# Designing a nanobody against an ECF sigma factor

The target is an RNA polymerase sigma-70 factor of the ECF subfamily, from Nocardioides, or possibly one domain of it.

Target sequence: MDADQFEACWHAHIRRVVAYAERHVGRDASYDVAASTFLTAWRTWETIPSEPLPWLISVARGHVRNHHRSLRRRAGLEQRLELLDTSAATGADTGVTATERAEALRVLAAMPEQDREALLLVAWEGLTTEQAAEVLGCRPGTLRMRLHRARARIESTSSNPLPLSRSVQ

Starting nanobody (VHH): QVQLQESGGGLVQAGGSLRLSCAASGITISDYSMAWYRQTPGKQRERIAIILSWGSTEYVDSVKGRFTISRDDAKNTMYLQMNSLIPEDTAVYYCNLILIRDGDVPQFWGRGTQVTVSS

Predicted starting complex, target first:
């Protein structure tokens, strides 16, 4: 539509889209995912709602999944842990021990994918439960149940060393 | 095969009302965003209303307060209730379904229904 509107959307959301992608495909590939996401946004600008972030994350999730398929290999626990560890580095400032942080990351990396995705979309991407449910293709009640399970697993580590226990909107 | 079919258009006097329907087949609409567009000759299609997959609705200013988008998941049908019609609402109205899949945003379109508002 309008190059100025697109530029404003880019500036408002590019960091969030890159951060989302980095958590799933690593830093090098995250820029390709983000570029593909915003290329799709440019091509289909007229379809984007007034609050674009959930739409952008939905498109980015598709590119993340394409990336994983092209590798012909599922990420193992060790690779997932490494990506989460890298992404969570900026949240390691609350006086939590390295041991407590490492344990929380292991729990996060090991939980079922659908529960982890639900938690990260809400806690790290800041989506509401309805928005996260749309991104994941499930009903809001299902999303809330996944969040409950994910939080229970994290809380079993006796601390909250990551910024994962934010209020759900 | 996804198909969308509009109905309910026609000739109406200014101040009148119409309800457009968009019946869908080959896809269950409850999980997708859908929209109404309109087009006058020689101009690009304009999105006038959208209903998001989680139920939120948005309207362009020119129809806000007069038009209401809704859907009935049991009938797999989207609606546009158009009240207080003015001659400027005369256009071909199209329904649109937006699918986000694999990083793409394929769109499906109906064939359109004519709405003519006479003064």
């Amino acid at each position: 539509m309008d190059a100025d509107q697109f530029e404003a959307c880019w500036h408002a959301h590019i960091r969030r889209v890159v951060a989302y992608a980095e958590r799933h495909v690593g830093r090098d590939a995250s820029y390709d995912v983000a570029a593909s996401t915003f290329l799709t946004a440019w091509r289909t600008w007229e379809t984007i709602p007034s609050e674009p972030l959930p739409w952008l994350i939905s498109v980015a999730r598709g590119h993340v999944r394409n990336h994983h398929r092209s590798l012909r290999r599922r990420a193992g626990l060790e690779q997932r842990l490494e990506l989460l560890d890298t992404s969570a580095a900026t949240g390691a400032d609350t006086g939590v021990t390295a041991t407590e942080r490492a344990e929380a990351l292991r729990v996060l990396a090991a939980m079922p994918e659908q529960d982890r995705e639900a938690l990260l979309l809400v806690a790290w991407e800041g989506l509401t439960t309805e928005q996260a449910a749309e991104v994941l293709g499930c009903r809001p009640g299902t999303l809330r149940m996944r969040l409950h399970r994910a939080r229970a697993r994290i809380e079993s580590t006796s601390s909250n060393p990551l910024p994962l226990s934010r209020s759900v909107q | 095969q996804v198909q969308l079919q509009e109905s309910g258009g026609g000739l109406v006097q200014a101040g009148g009302s119409l309800r457009l329907s968009c019946a869908a087949s080959g896809i269950t609409i409850s999980d997708y965003s859908m929209a109404w567009y309109r087009q006058t000759p020689g101009k690009q299609r304009e999105r006038i209303a959208i209903i998001l997959s989680w139920g939120s609705t948005e309207y362009v200013d020119s129809v806000k307060g007069r038009f209401t988008i809704s859907r009935d998941d049991a009938k797999n049908t989207m609606y546009l209730q158009m009240n207080s019609l003015i001659p400027e609402d005369t256009a071909v109205y199209y329904c649109n379904l937006i699918l986000i899949r694999d990083g793409d945003v394929p769109q499906f379109w109906g064939r359109g229904t004519q709405v003519t508002v006479s003064s």

Residues are numbered sequentially along each chain, not by an antibody scheme. All structures and binding outcomes here are computed, not measured.

The site includes a helical surface of the target from T40 to R69, interrupted by a loop at I48 to E51, and a second patch from E130 to P140. The nanobody's CDR3 lies along the helical surface, while CDR2 reaches the loop and the second patch. Each mutant is compared with the parent sequence, the best design up to that point. Mutations always refer to the nanobody.

## 1. I100Y + D102N

In CDR3, I100 rests against target W55, S58 and V59, while D102 forms a salt bridge with target R69 and a backbone hydrogen bond to target N66. I100Y + D102N greatly weakens predicted binding.

The mutant cannot be placed reliably on the target. Tyrosine may be too bulky, and asparagine lacks the charge for a salt bridge, but their effects cannot be separated.

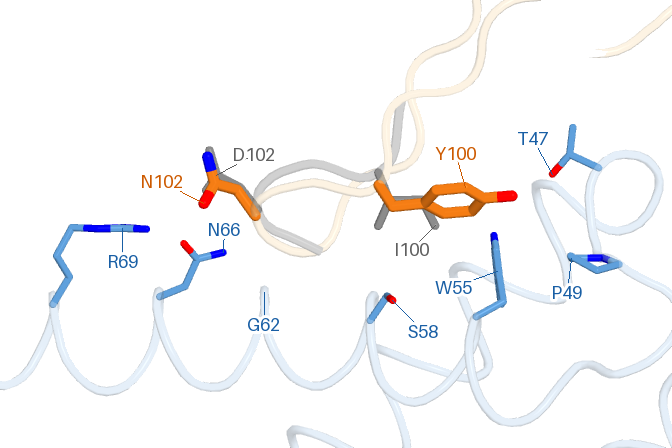
I100Y + D102N near target W55, S58, N66 and R69, with old side chains gray, new ones orange and target residues blue. Throughout, dashed lines are the polar contacts of just the one model drawn; some don't hold up in repeat predictions, and the text doesn't count them.

## 2. S53F

Consider S53F, at a CDR2 serine that only grazes target E134. Relative to the parent sequence, predicted affinity is lowered.

The phenylalanine lies against target A133 and E134, so added contact is not enough. A large nonpolar ring may be a poor neighbor for the glutamate.

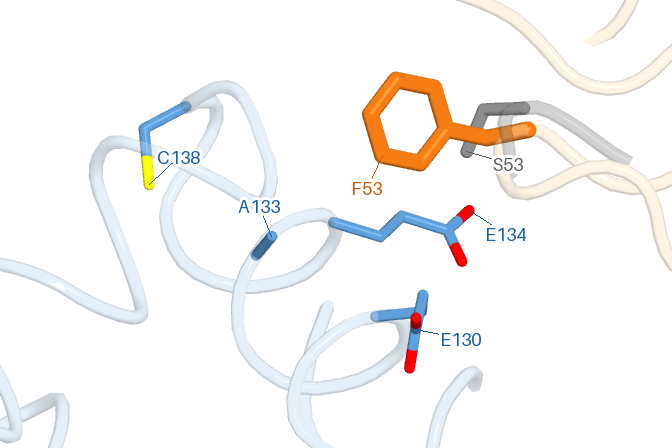
S53F beside target A133 and E134.

## 3. V105N

V105 in CDR3 nestles against target T44 and W55. Introduced into the parent sequence, V105N produces a large loss in predicted binding.

No dependable binding mode emerges. Asparagine is similar in size to valine but polar, which suggests that this surface needs a hydrophobic partner.

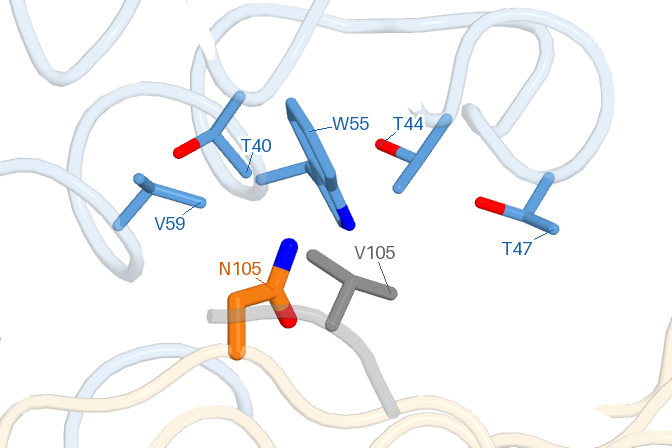
V105N near target T40, T44 and W55.

## 4. L52Y + W54R

In CDR2, L52 contacts target P49, and W54 lies across target E130 and E134. Predicted affinity following L52Y + W54R turns out much lower.

Although arginine might seem to suit the glutamates, the model finds no convincing complex. Either it or the enlarged side chain at 52 could be responsible.

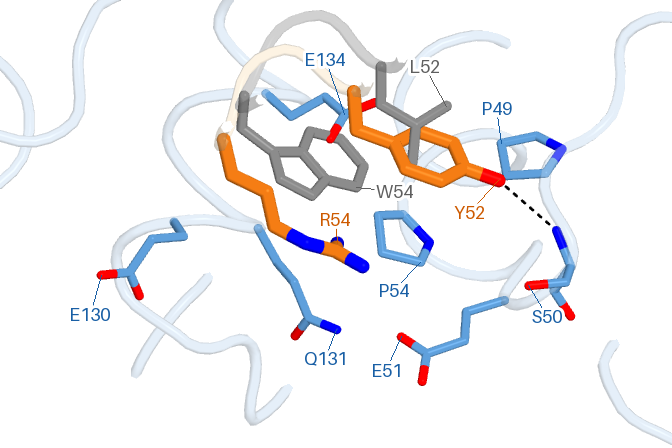
L52Y + W54R near target P49, E130 and E134.

## 5. S33D

S33 in CDR1 makes slight contact with target E134. Following S33D, the modelled complex is far less stable.

The nanobody's placement becomes uncertain. A likely cause is repulsion between the new carboxylate and that of target E134.

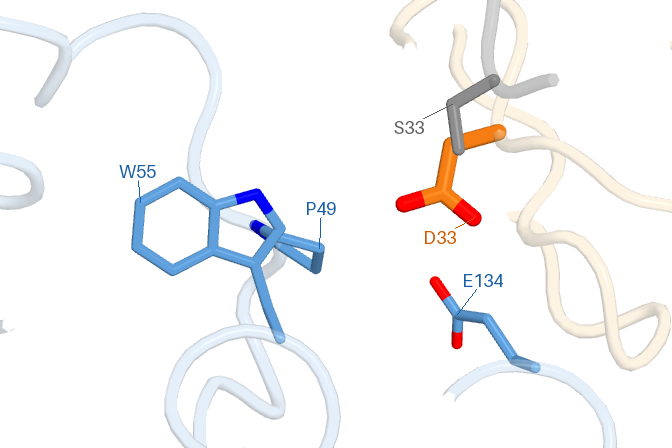
S33D near target P49, W55 and E134.

## 6. D31G + P106T

Neither D31 in CDR1 nor P106 in CDR3 touches the target consistently. D31G + P106T improves predicted binding, and both mutations enter the parent sequence.

The new residues also stay off the target, but the nanobody's V105 gains contact with target T40. Exchanging a proline and introducing a glycine could let the loops settle differently, although the contacts do not establish which mutation helps.

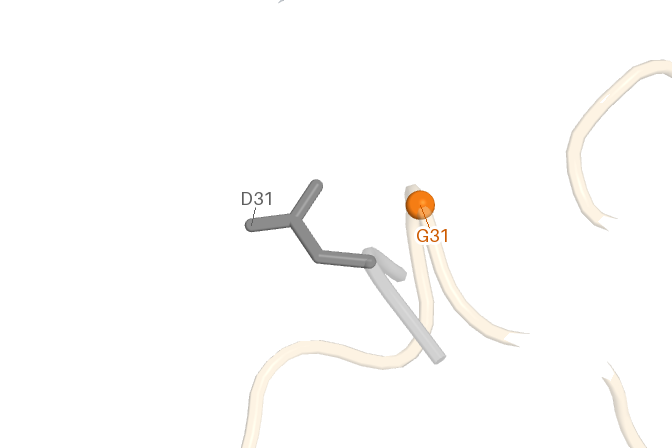
D31G, with no target residue close enough to be drawn.

## 7. S33Y

Consider S33Y, which replaces the serine at the edge of target E134. Predicted affinity is neither appreciably raised nor lowered, and the parent sequence keeps serine.

The tyrosine reaches target P49, W55 and E134 and hydrogen-bonds to the glutamate. The position evidently has room for a ring, but the contacts do not explain why no gain follows.

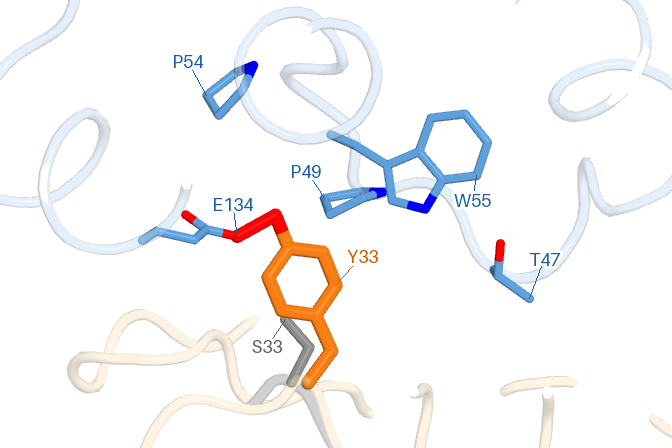
S33Y among target P49, W55 and E134.

## 8. G31V + S53D

G31 in CDR1 has no lasting target contact, and S53 in CDR2 brushes target E134. Introduced together, G31V + S53D produce a large loss in predicted binding.

No reliable complex is found. Aspartate may repel target E134, and valine may restrict a backbone that glycine leaves flexible. Either could account for the loss.

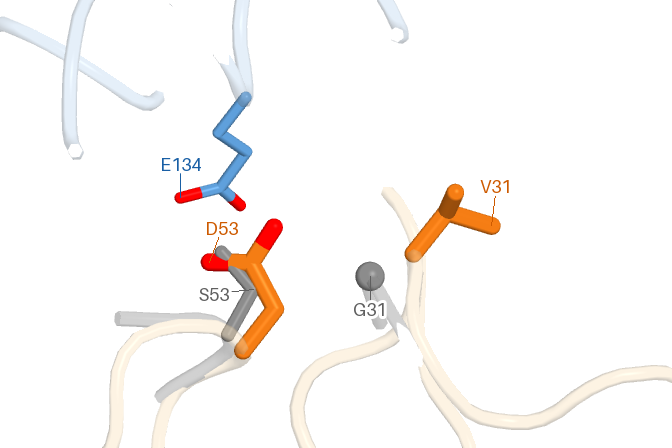
G31V + S53D near target E134, with the mutant laid onto the earlier design's pose.

## 9. I50V + I98L

I50 in CDR2 lightly touches target T47, and I98 in CDR3 sits against the same threonine. Predicted affinity following I50V + I98L turns out much lower.

V50 loses its contact, L98 keeps its own, and the nanobody's framework R47 gains a hydrogen bond to the backbone of target T47. These modest changes hardly explain so large a loss, though the fit here may depend on exact side-chain shape.

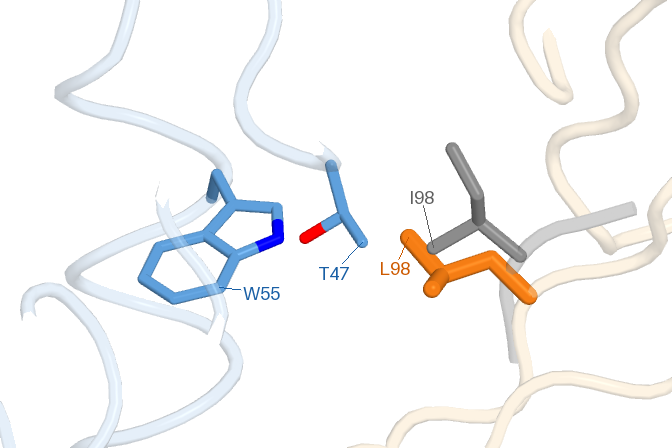
I98L beside target T47 and W55.

## 10. W54Y + E58Y

In CDR2, W54 covers target E130, Q131 and E134. E58 contacts target P49 and S50, hydrogen-bonding to the serine's side chain and backbone. Following W54Y + E58Y, the modelled complex is far less stable.

Its geometry is no longer well defined. Tyrosine probably cannot reproduce the hydrogen bonds of E58, but the change at 54 may also contribute.

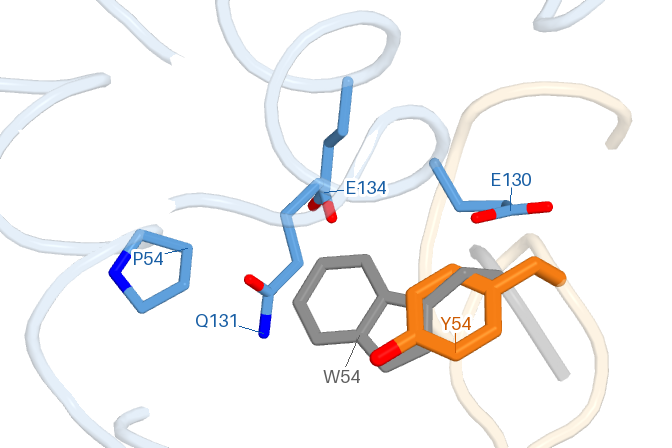
W54Y near target E130, Q131 and E134, with the mutant laid onto the earlier design's pose.

## 11. S30Y

S30 in CDR1 just reaches target R139. S30Y has essentially no effect on predicted binding and is not retained.

The tyrosine lies against the arginine and hydrogen-bonds to it. At the rim of the interface, such contacts may do little more than replace interactions with water.

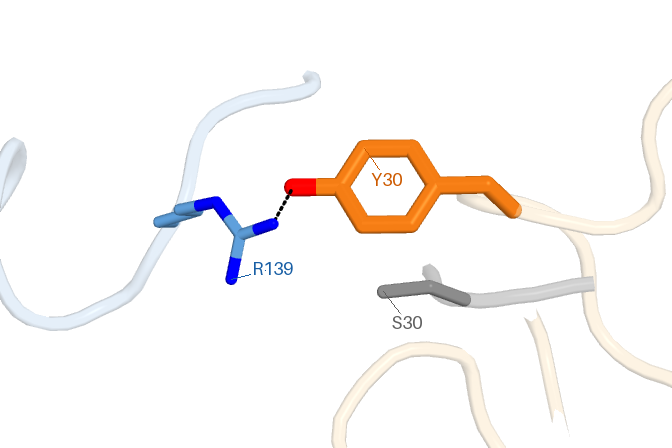
S30Y beside target R139.

## 12. W54N

Consider W54N, which removes the CDR2 ring lying over target E130, Q131 and E134. Predicted affinity is raised, and N54 joins the parent sequence.

The asparagine hydrogen-bonds to the backbone of target E130 and contacts target A133 and E134. The nanobody's S53 also gains a hydrogen bond to the backbone of target E134. A small polar residue probably lets CDR2 approach backbone groups that tryptophan keeps out of reach.

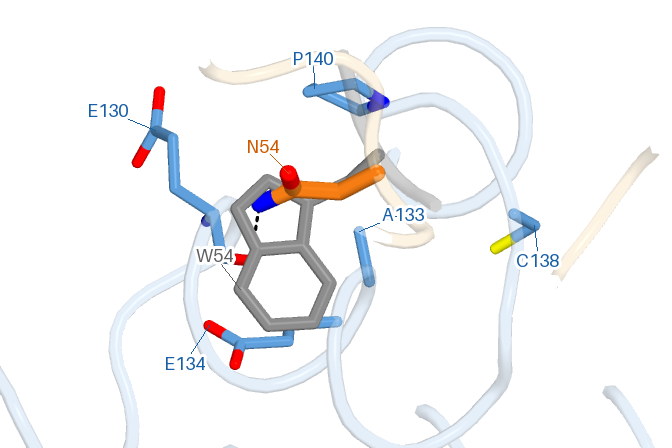
W54N near target E130, A133 and E134, with the old binder laid onto the new pose.

## 13. L52A

L52 in CDR2 leans on target P49. Introduced into the parent sequence, L52A produces a large loss in predicted binding.

Alanine misses the proline and only skims target E134. The nanobody's N54 gains contact with target P140, but S53 loses its hydrogen bond to the target backbone. Leucine thus appears both to supply hydrophobic contact and to position its loop.

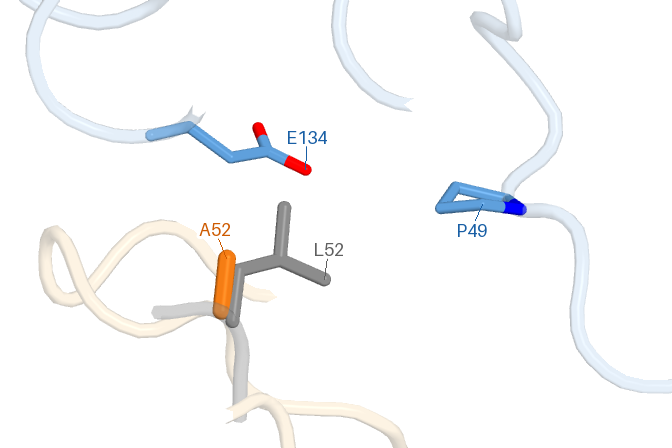
L52A near target P49 and E134.

## 14. S33Y + L99V

In the current parent sequence, neither S33 in CDR1 nor L99 in CDR3 maintains contact with the target. Predicted affinity following S33Y + L99V turns out higher, and both mutations are kept.

Y33 again contacts target P49, W55 and E134 and hydrogen-bonds to the glutamate, while V99 stays off the target. The gain comes although the nanobody's G103 loses a backbone hydrogen bond to target T40 and its framework R71 approaches the like-charged target R139. Since S33Y alone was neutral before W54N, the benefit could reflect L99V, the altered CDR2, or a combination.

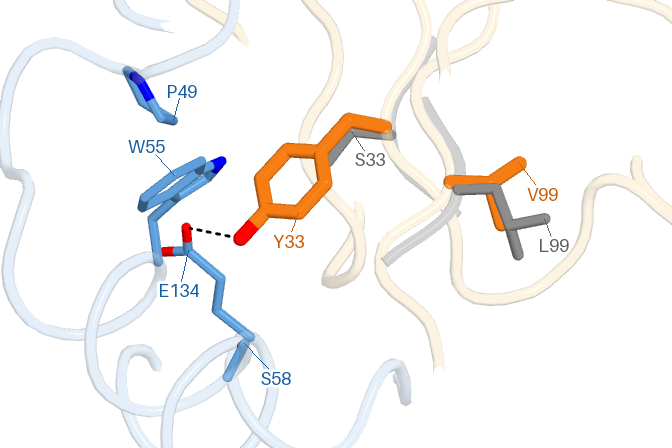
S33Y + L99V with target P49, W55, S58 and E134.

## 15. G55R + D102H

G55 in CDR2 grazes target R139, while D102 in CDR3 pairs with target R69 and hydrogen-bonds through its backbone to target N66. Following G55R + D102H, the modelled complex is far less stable.

The nanobody binds in a different arrangement, with R55 making no consistent contact and H102 brushing target R15. Losing the salt bridge and placing an arginine near target R139 are both plausible causes.

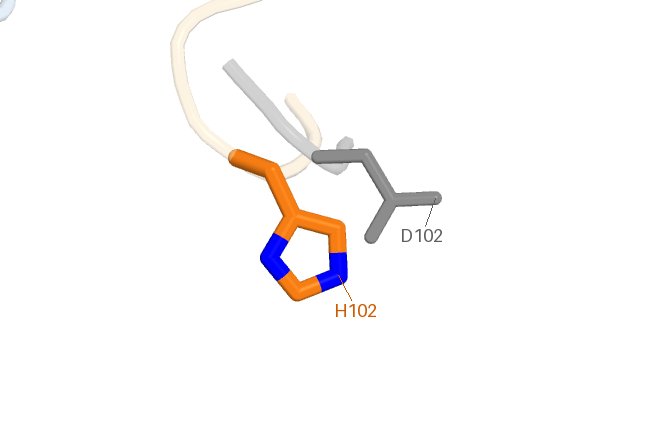
D102H, with the old binder laid onto the new pose and no target residue close enough to be drawn.

## 16. N54M + I100D

N54 in CDR2 hydrogen-bonds to the backbone of target E130 and contacts target A133 and E134. I100 in CDR3 rests on target W55, S58 and V59. N54M + I100D greatly weakens predicted binding.

M54 lies against target E134, G137 and C138, with a backbone hydrogen bond to the glutamate, while D100 only skims target S58 and V59. The nanobody's L52 shifts from target P49 to E134, S53 rearranges its hydrogen bonds, and Y33 loses its own. Charge on a hydrophobic patch is probably costly, but the CDR2 disturbance may matter too.

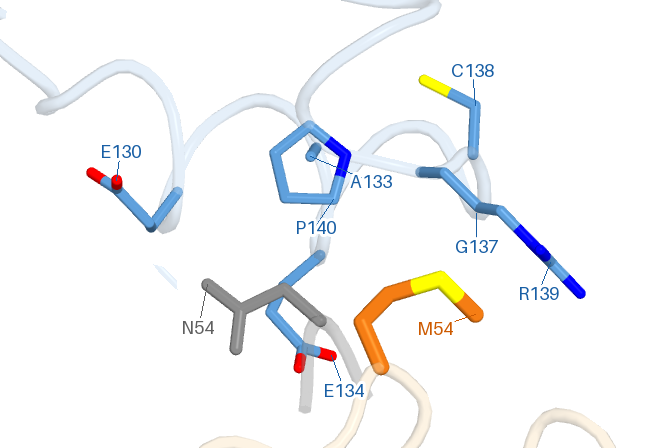
N54M near target E130, E134, G137 and C138.

## 17. S53T

Consider S53T, at the CDR2 serine that hydrogen-bonds to the backbone of target E134. Predicted affinity is about the same, so serine stays.

Threonine preserves the bond, presumably because it keeps a hydroxyl on a short side chain. The nanobody's L52 gains contact with target E134, and R71 moves away from target R139, without evident net benefit.

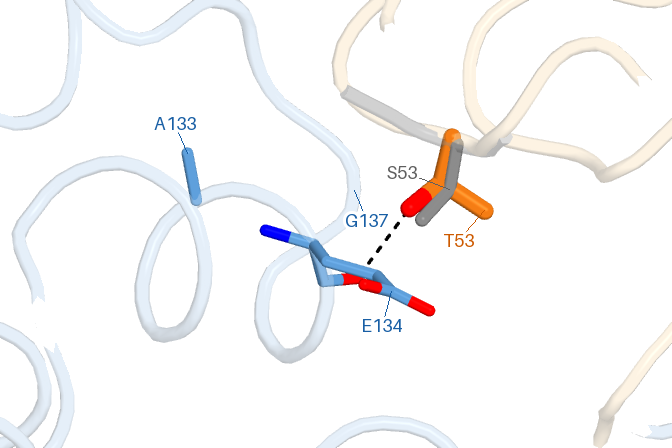
S53T beside target A133, E134 and G137.

## What this target wants from a binder

The best design carries D31G, S33Y, W54N, L99V and P106T. It has a confidently modelled interface and is predicted to bind far better than the starting nanobody.

Final sequence: QVQLQESGGGLVQAGGSLRLSCAASGITISGYYMAWYRQTPGKQRERIAIILSNGSTEYVDSVKGRFTISRDDAKNTMYLQMNSLIPEDTAVYYCNLIVIRDGDVTQFWGRGTQVTVSS

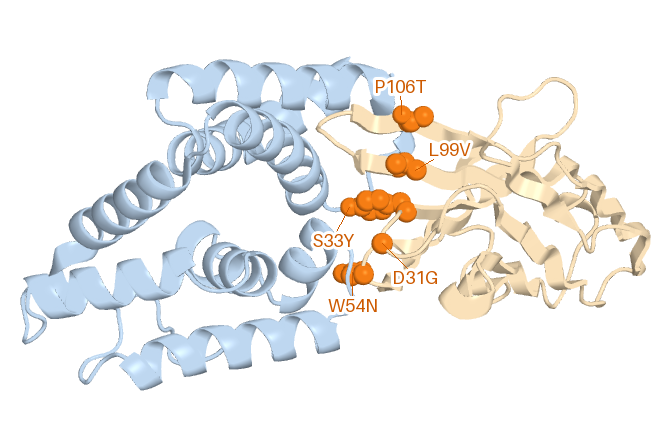
The final complex, with the target pale blue, the nanobody pale orange and side chains that differ from the start as orange spheres.

The predictions favor aliphatic side chains on the target's nonpolar surfaces: nanobody L52 against target P49, and V105 against target T40, T44 and W55. Shrinking the first or making the second polar is costly. Nanobody I98 and I100 complete this contact, although they are changed only in double mutants.

At target E130 to E134, the predictions favor small, neutral hydrogen-bonding residues: asparagine at nanobody position 54 and serine or threonine at 53. Y33 bridges this patch and target P49 and W55, and is favored in combination with V99 and N54.

The surrounding polar contacts pair nanobody E58 with target S50, D102 with target N66 and R69, G103 with target H63, and Y37, R47 and Q107 with target E46. None is tested alone, but every mutant replacing E58 or D102 fares much worse.

The predictions argue against acidic residues near target E134, a bulky ring at nanobody position 53, and probably charge at position 100. Extra contacts alone do not ensure better predicted binding.